The surface this binder covers is a mostly greasy patch on the strands of the target, edged by loops that offer exposed backbone and a few charged residues. The target is an S1 motif domain-containing protein from Ascomycota, and the binder is a small helical miniprotein. Every structure and every binding outcome below was calculated; nothing was tested in the lab.

Target sequence: MSTQSLAIPGQPLGPLSKHKPGPGTYVSSSQLFASIAGIQSVTSSDSGDASTVTISSAPIAATNVLPCVDAEVLARVTRITPRQATVAILVIGESVCADEFQGLIRVQDVRATEKDRVKIFESFRPGDIVRAQVISLGDQSNYYLSTASNKLGVIMATSEAGNAMYPTSWKEFKDPVTGQAEPRKVAKPF

Starting binder: RDFEEIMAEMAKDMSRAELIVILREIMKQVKRQKGKTFVYPVERYEREEAYEKIASLLELLEQ

Predicted starting complex, target first:
């Protein structure tokens, strides 16, 4: 799945020798910058002259988009047990959820390999932000999710001490304030 | 590294929706840390400045 080209205000977009300013951009010191947040678009001219760069602000659809099988999601871990992690789904594909959906990451769905060595308590903690994929619409109020891919897993974690952590490997995050590591199922790129 | 540079690198790999949610979570971290300094992830920033930069970006992304 490809990501869209996203620009933020103040982001340099290139020299004026290569690009013409379009809507959503401004010129400073012979360079082109994004003036708003949005999707970057580069349009070539018919004559082969400099390309026009446009930043378009797409409205955020905080809608009732529903999870579907194979959709990638971002979710916050809310509870854990030895058998599963319960999560609140926050993003489905390109949409921020208006209402949070409940998902479950079962212990067998955490990793593709060595499934019998997976421990939920070493993979997720409440408050973690997890990238996952919908594998089943469940049976009533829960969607079943998987992190059984190197691209899936924890992308943000807070330490026991309350500090933001950074990933150091596929299996752990580190608290930069205390120096202590904590195990997690880490999403690539770590 | 400037805070803006870190945010721009994150934006390359995230959708607009993902960036909004992630920035909301970073904002929570800014509020939780005490004092004048905000550490994220390994760099030190002025806490109030980081807060205002994130809030401004969120407002623009959510309009």
């Amino acid at each position: 799945m490809s990501t869209q080209s996203l620009a933020i205000p103040g982001q340099p977009l290139g020299p004026l020798s290569k690009h013409k300013p379009g809507p959503g951009t401004y010129v400073s010191s012979s360079q082109l910058f994004a003036s708003i947040a949005g999707i970057q678009s580069v349009t070539s001219s018919d004559s082969g002259d400099a390309s026009t760069v446009t930043i378009s602000s797409a409205p955020i659809a905080a809608t009732n988009v529903l999870p579907c099988v194979d959709a990638e999601v971002l979710a916050r871990v809310t509870r854990i047990t030895p058998r599963q992690a319960t999560v609140a789904i926050l993003v489905i594909g390109e949409s921020v959820c208006a209402d949070e959906f409940q998902g479950l990451i079962r212990v067998q769905d955490v990793r593709a390999t060595e499934k019998d060595r997976v421990k939920i308590f070493e993979s997720f903690r409440p408050g973690d932000i997890v990238r996952a994929q919908v594998i089943s619409l469940g049976d009533q109020s829960n969607y079943y999710l998987s992190t059984a891919s190197n691209k899936l897993g924890v992308i943000m974690a807070t330490s026991e001490a309350g500090n933001a952590m950074y990933p150091t490997s596929w299996k752990e995050f580190k608290d930069p304030v205390t120096g202590q590591a904590e195990p997690r199922k880490v999403a690539k790129p770590f | 590294r400037d805070f803006e540079e870190i945010m721009a690198e994150m934006a390359k790999d995230m959708s607009r929706a993902e960036l909004i949610v992630i920035l909301r979570e970073i904002m929570k971290q800014v509020k939780r840390q005490k004092g004048k300094t905000f550490v994220y992830p390994v760099e030190r920033y002025e806490r109030e400045e980081a807060y205002e930069k994130i809030a401004s970006l969120l407002e623009l992304l959510e309009q």

In the starting model, the binder's second helix did most of the work. Its V21 and I22 sat on the target's hydrophobic strand residues (L74, L90, V91, V96, I155, M156). Around them, the binder's E18 and E25 formed salt bridges with the target's R131 and R76, R16 hydrogen-bonded to the backbone of A58, and Q29 reached T158 and A164. Binder residues Y40 and V42 added contacts with the target's A164 and Y166. Each candidate below was built on the incumbent, meaning the best design up to that point.

The first candidate combined L19→Y, V21→T, P41→W and L60→M. Together they were predicted to weaken binding strongly, so the incumbent stayed. V21 had rested against the target's L90, V91 and V96; T21 kept the first two but lost V96, and the neighboring binder residue A17 lost V96 as well. W41 found the target's P167, while Y19 held nothing steadily. A likely factor is that threonine's polar hydroxyl suits this greasy spot less well than valine.

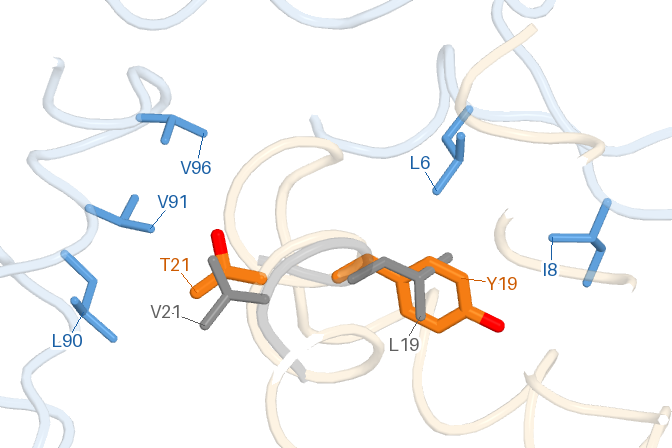
With old side chains in gray, new ones in orange and target residues in blue, this close-up shows V21→T and L19→Y near the target's L6, I8, L90, V91 and V96. In every panel, a dashed line is a polar contact in that particular model; only those that persist from model to model count as bonds in the text.

Next came I20→L, I22→Q, L57→F and E62→K. This candidate was computed to be highly unfavorable and was dropped. The model gave no trustworthy placement for it, so only the old contacts can be read: I22 against the target's L74, I155 and M156, L57 against I8, and light touches on I60 from I20 and E62. The I22→Q swap probably hurt, since it puts a polar amide where the target offers hydrophobic side chains.

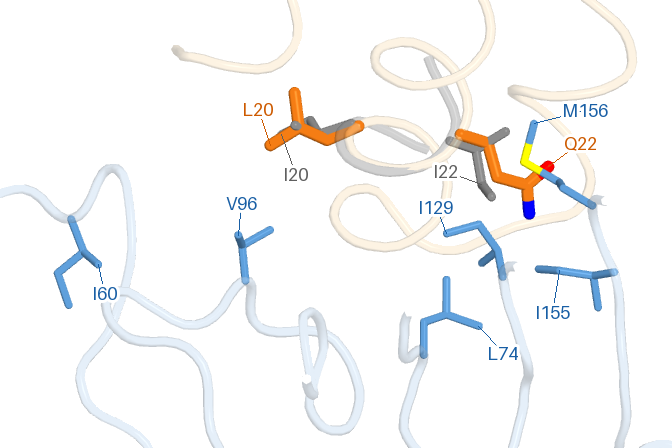
Close-up of I22→Q and I20→L, with the target's I60, L74, V96, I129, I155 and M156.

A single swap followed, E62→F, on the binder's third helix. It was predicted to weaken binding strongly, and the incumbent held. E62 had only grazed the target's I60, and F62 only grazed I60 and P59. So small a change in contacts does not explain so large a predicted loss.

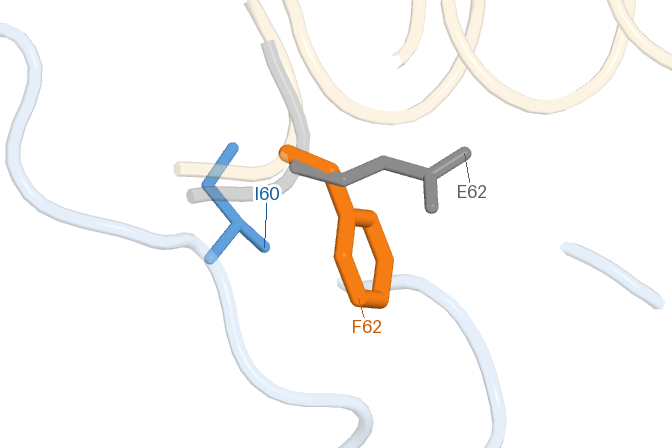
Close-up of E62→F beside the target's I60.

Another candidate carried E18→Q, I22→Q, Q29→A and R32→L. Computed binding was again much worse, and the swaps were discarded. In the incumbent, E18 paired with the target's R131 and lay along L74, I22 filled the hydrophobic patch, Q29 hydrogen-bonded to T158 and the backbone of A164, and R32 lightly met T158 and G162. The new pose was too uncertain to interpret. One plausible cost is that glutamine, being neutral, cannot keep E18's salt bridge.

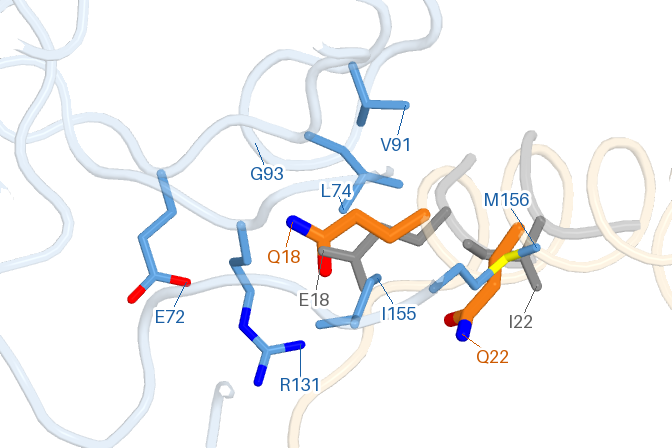
Close-up of E18→Q and I22→Q, with the target's E72, L74, V91, G93, R131, I155 and M156.

The next set was A17→Y, E18→Q, V42→I and L61→V. It was predicted to weaken binding by a large margin, leaving the incumbent in place. A17 had nestled against the target's E94, S95 and V96, V42 had covered Y166, and L61 had brushed I60. No reliable pose came out for the variant. Tyrosine is far bulkier than alanine, so crowding at position 17 may have contributed, alongside the lost charge at E18.

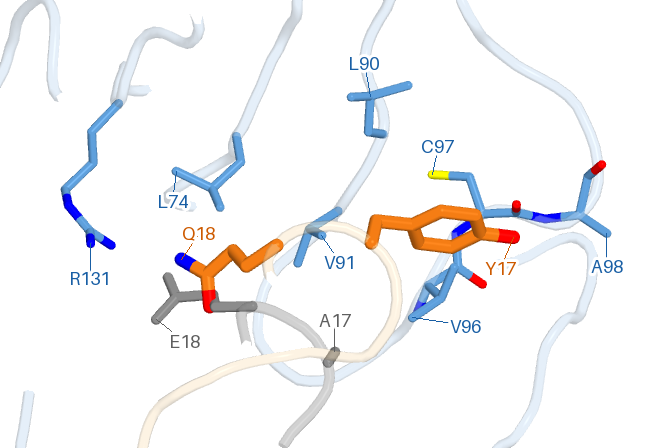
Close-up of E18→Q and A17→Y, the variant laid onto the earlier design's pose, with the target's L74, L90, V91, V96, C97, A98 and R131.

E18→N, L19→I, E25→Q and V39→L were then tried together. The combination was computed to be strongly unfavorable and was not kept. Q25 still lay on the target's I129 and M156 but no longer bridged R76, and N18 lost R131, keeping only faint contacts with L74, V91 and G93. There were gains too: the binder's M10 met F190, D13's backbone hydrogen-bonded to R131, and S15 hydrogen-bonded to the backbone of G93. Losing two negative charges that had faced arginines probably outweighed them.

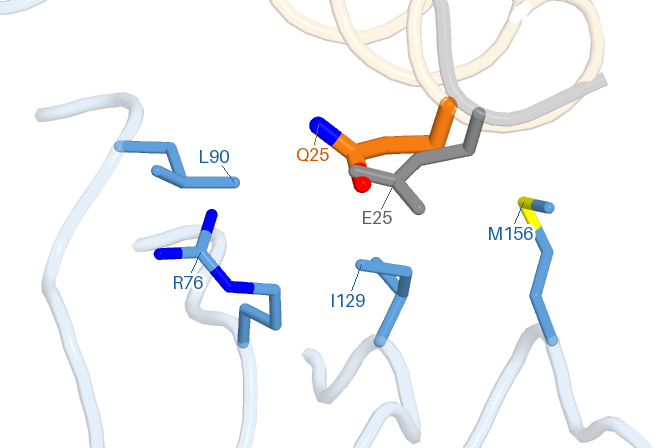
Close-up of E25→Q, with the target's R76, L90, I129 and M156.

D2→S was tested alone, near the binder's N-terminus. It was predicted to be neutral, leaving binding about where it was, and the incumbent was retained. Neither D2 nor S2 held any steady contact with the target, which fits the lack of effect.

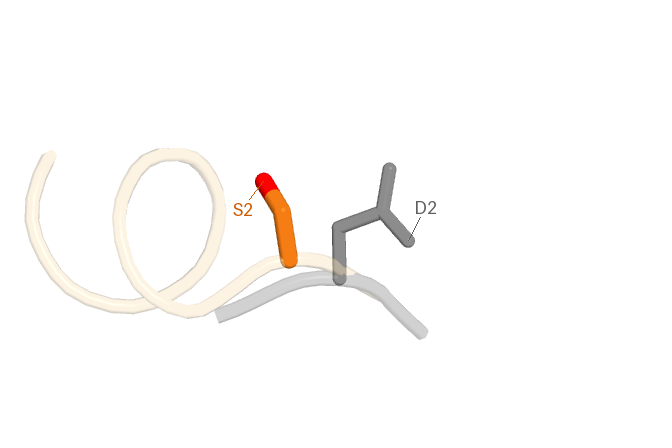
Close-up of D2→S, where no target residue is close enough to be drawn.

The following candidate joined L19→I, V21→L, Q29→N and L61→A. Binding was predicted to weaken strongly, so none of these swaps went forward. The old side chains had included V21 on the target's L90, V91 and V96, and Q29 at T158 and A164. The variant's own pose could not be trusted. Asparagine is shorter than glutamine, so N29 may have reached those last two residues less well, but the other swaps could matter just as much.

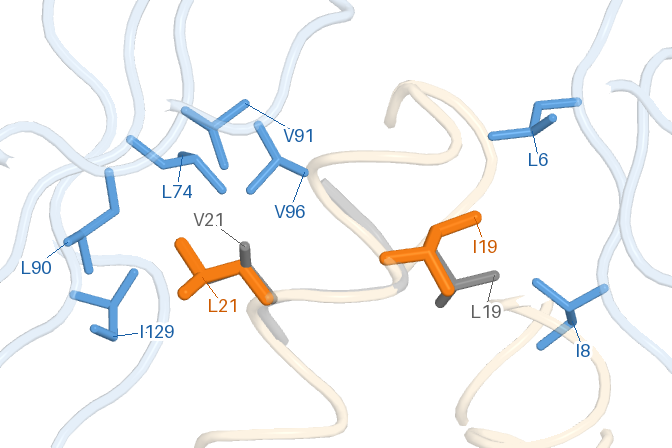
Close-up of V21→L and L19→I, with the target's L6, I8, L74, L90, V91, V96 and I129.

M14→L, R16→L, L57→V and Q63→I came next. They were computed to be highly unfavorable as a group, and the incumbent survived. L16 sat on the target's I39 and I60 but gave up R16's hydrogen bond to the backbone of A58, and V57 let go of I8. The whole pose shifted: the binder's A17, I22 and Y40 lost V96, M156 and A164 respectively, while Q33 gained a hydrogen bond to the backbone of G162. Leucine's inability to hydrogen-bond through its side chain is a likely part of the cost.

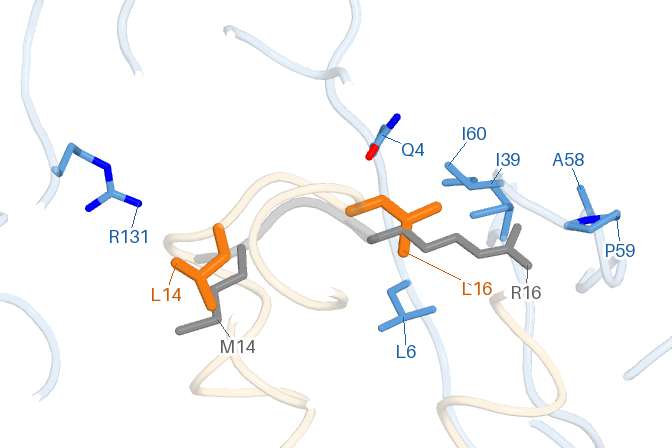
Close-up of R16→L and M14→L, with the target's Q4, L6, I39, A58, P59, I60 and R131.

Then came E4→Y, M7→I, S15→N and L60→I. This candidate was predicted to strengthen binding, and all four swaps were carried forward in a new incumbent. S15 had only skimmed the target's L6, G93 and E94; N15 hydrogen-bonded to the backbone of G93 and lay against E94. The other three gave up faint contacts and gained no steady ones. Asparagine's longer polar side chain offers a reasonable explanation, though the swaps were never separated.

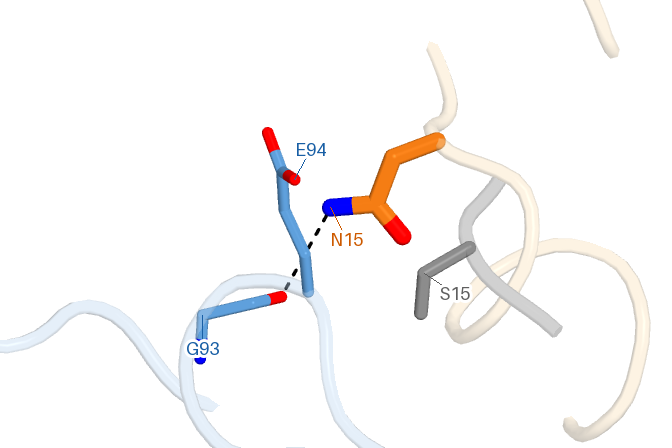
Close-up of S15→N, with the target's G93 and E94.

Q29→L was tried by itself on that new incumbent. It was computed to be favorable, so L29 was carried forward too. Q29 had hydrogen-bonded to the target's T158 and touched A164; L29 gave up the hydrogen bond but lay across M156, T158 and A164. The binder's V39 also picked up P176. Greater hydrophobic cover, M156 included, seems to have been worth more than the polar contact.

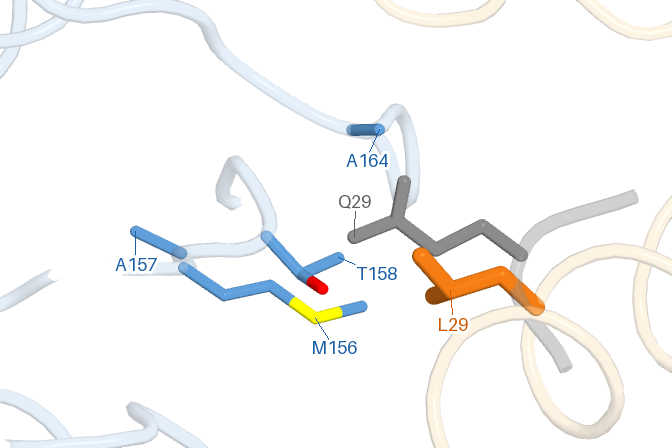
Close-up of Q29→L, with the target's M156, A157, T158 and A164.

On the updated incumbent, a candidate combined D13→M, A17→F, I26→M and Q33→T. It was predicted to weaken binding strongly and was rejected. F17 reached the target's I60, E94 and V96 but left S95, while the binder's V21 lost V96. M13 stayed on P189 and added a backbone hydrogen bond to R131, M26 kept M156, and the binder's F38 and P41 gained A164 and Y166. T33, however, lost Q33's hydrogen bond to the backbone of G162, perhaps because threonine is shorter.

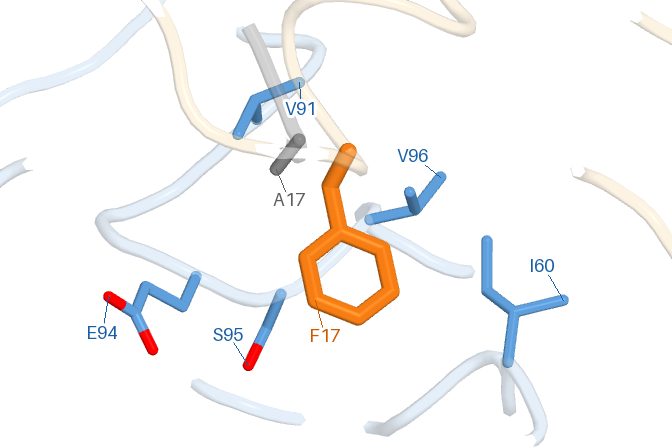
Close-up of A17→F, with the target's I60, V91, E94, S95 and V96.

D13→P, A17→K, E18→Y and K28→R formed another set. Computed binding fell sharply, and the incumbent was unchanged. D13 had met the target's P189, A17 had met E94 and S95, E18 had bridged R131, and K28 had sat uncomfortably near the like-charged R76, which arginine would not relieve. The variant's placement was unreliable. Proline tends to disrupt helices, so D13→P is one suspect, and the lost negative charge at E18 is another.

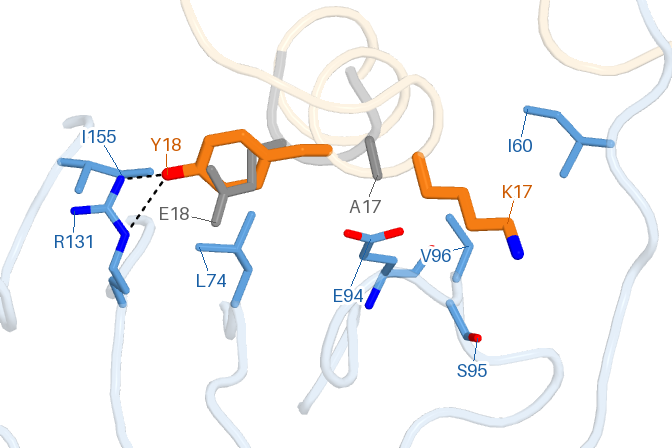
Close-up of E18→Y and A17→K, with the target's I60, L74, E94, S95, V96, R131 and I155.

R32→N, P41→V, V42→M and I60→M were also tested as a group. The result was predicted to be much weaker binding, and the swaps were dropped. M60 reached the target's P9, and binder residues Y4, I7 and L57 gained P9 or I8 nearby. Against that, M42 lost Y166, while I22 lost I155 and both E25 and L29 lost M156. The new contacts at the edge apparently did not repay those losses in the center.

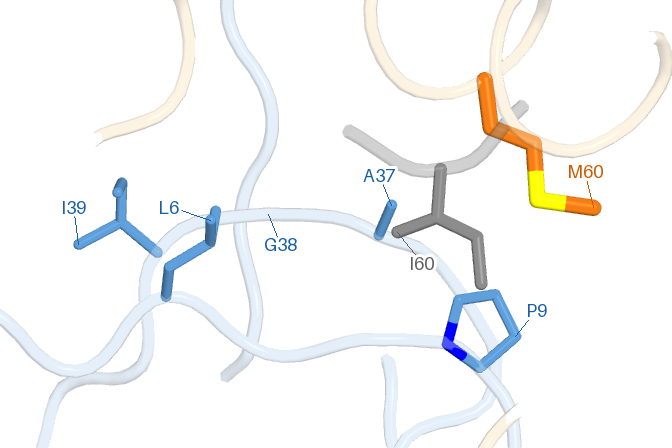
Close-up of I60→M, with the target's L6, P9, A37, G38 and I39.

One more candidate brought together N15→E, R16→Q, E18→D and R32→L. It was computed to be strongly unfavorable, and the incumbent stood. N15 and R16 had hydrogen-bonded to the backbones of the target's G93 and A58, and E18 had paired with R131. The new pose was not dependable enough to show what replaced them. A plausible problem is E15, whose negative charge would sit near the target's acidic E94.

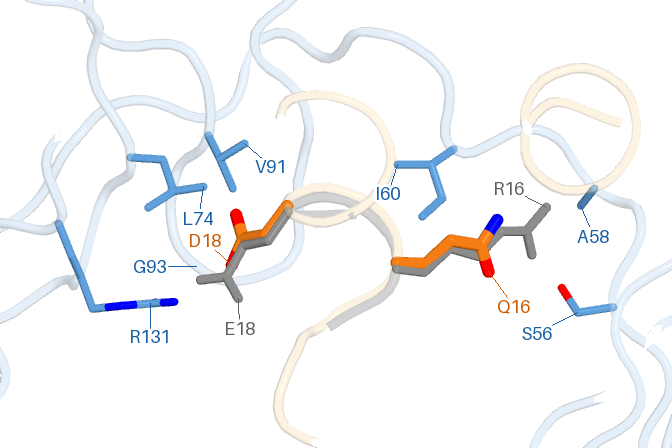
Close-up of E18→D and R16→Q, the variant laid onto the earlier design's pose, with the target's S56, A58, I60, L74, V91, G93 and R131.

That was the last candidate, so the best design overall was the starting binder plus E4→Y, M7→I, S15→N, L60→I and Q29→L: RDFYEIIAEMAKDMNRAELIVILREIMKLVKRQKGKTFVYPVERYEREEAYEKIASLLEILEQ

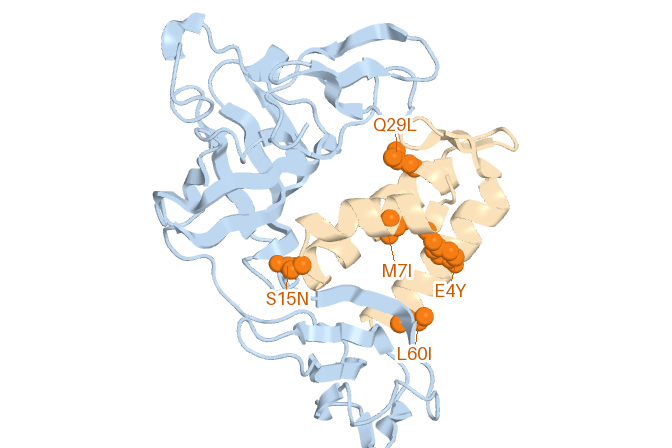
The whole final complex, with the target in pale blue, the binder in pale orange and the side chains that differ from the start as orange spheres.

So what does this target want? The predictions favor a second helix that keeps V21 and I22 on the hydrophobic strands, with E18 and E25 facing the target's R131 and R76. Every tested replacement at these four positions came out worse, but always alongside other swaps, so their individual weights remain unknown. The clearest lesson is at position 29, where leucine won on its own; alanine and asparagine appeared only in losing groups. Position 17 seems to want something small, since tyrosine, phenylalanine and lysine all sat in weaker candidates. At the edges, R16, N15 and Q33 are worth keeping for their hydrogen bonds to the target's backbone, and V42 for its cover of Y166, with the same caution about grouped swaps. Avoid placing polar groups in the greasy center, removing the acids that face arginines, or adding negative charge beside E94. Avoid E62→F as well, even though its contacts don't say why. D2 looks free to change, at least to serine.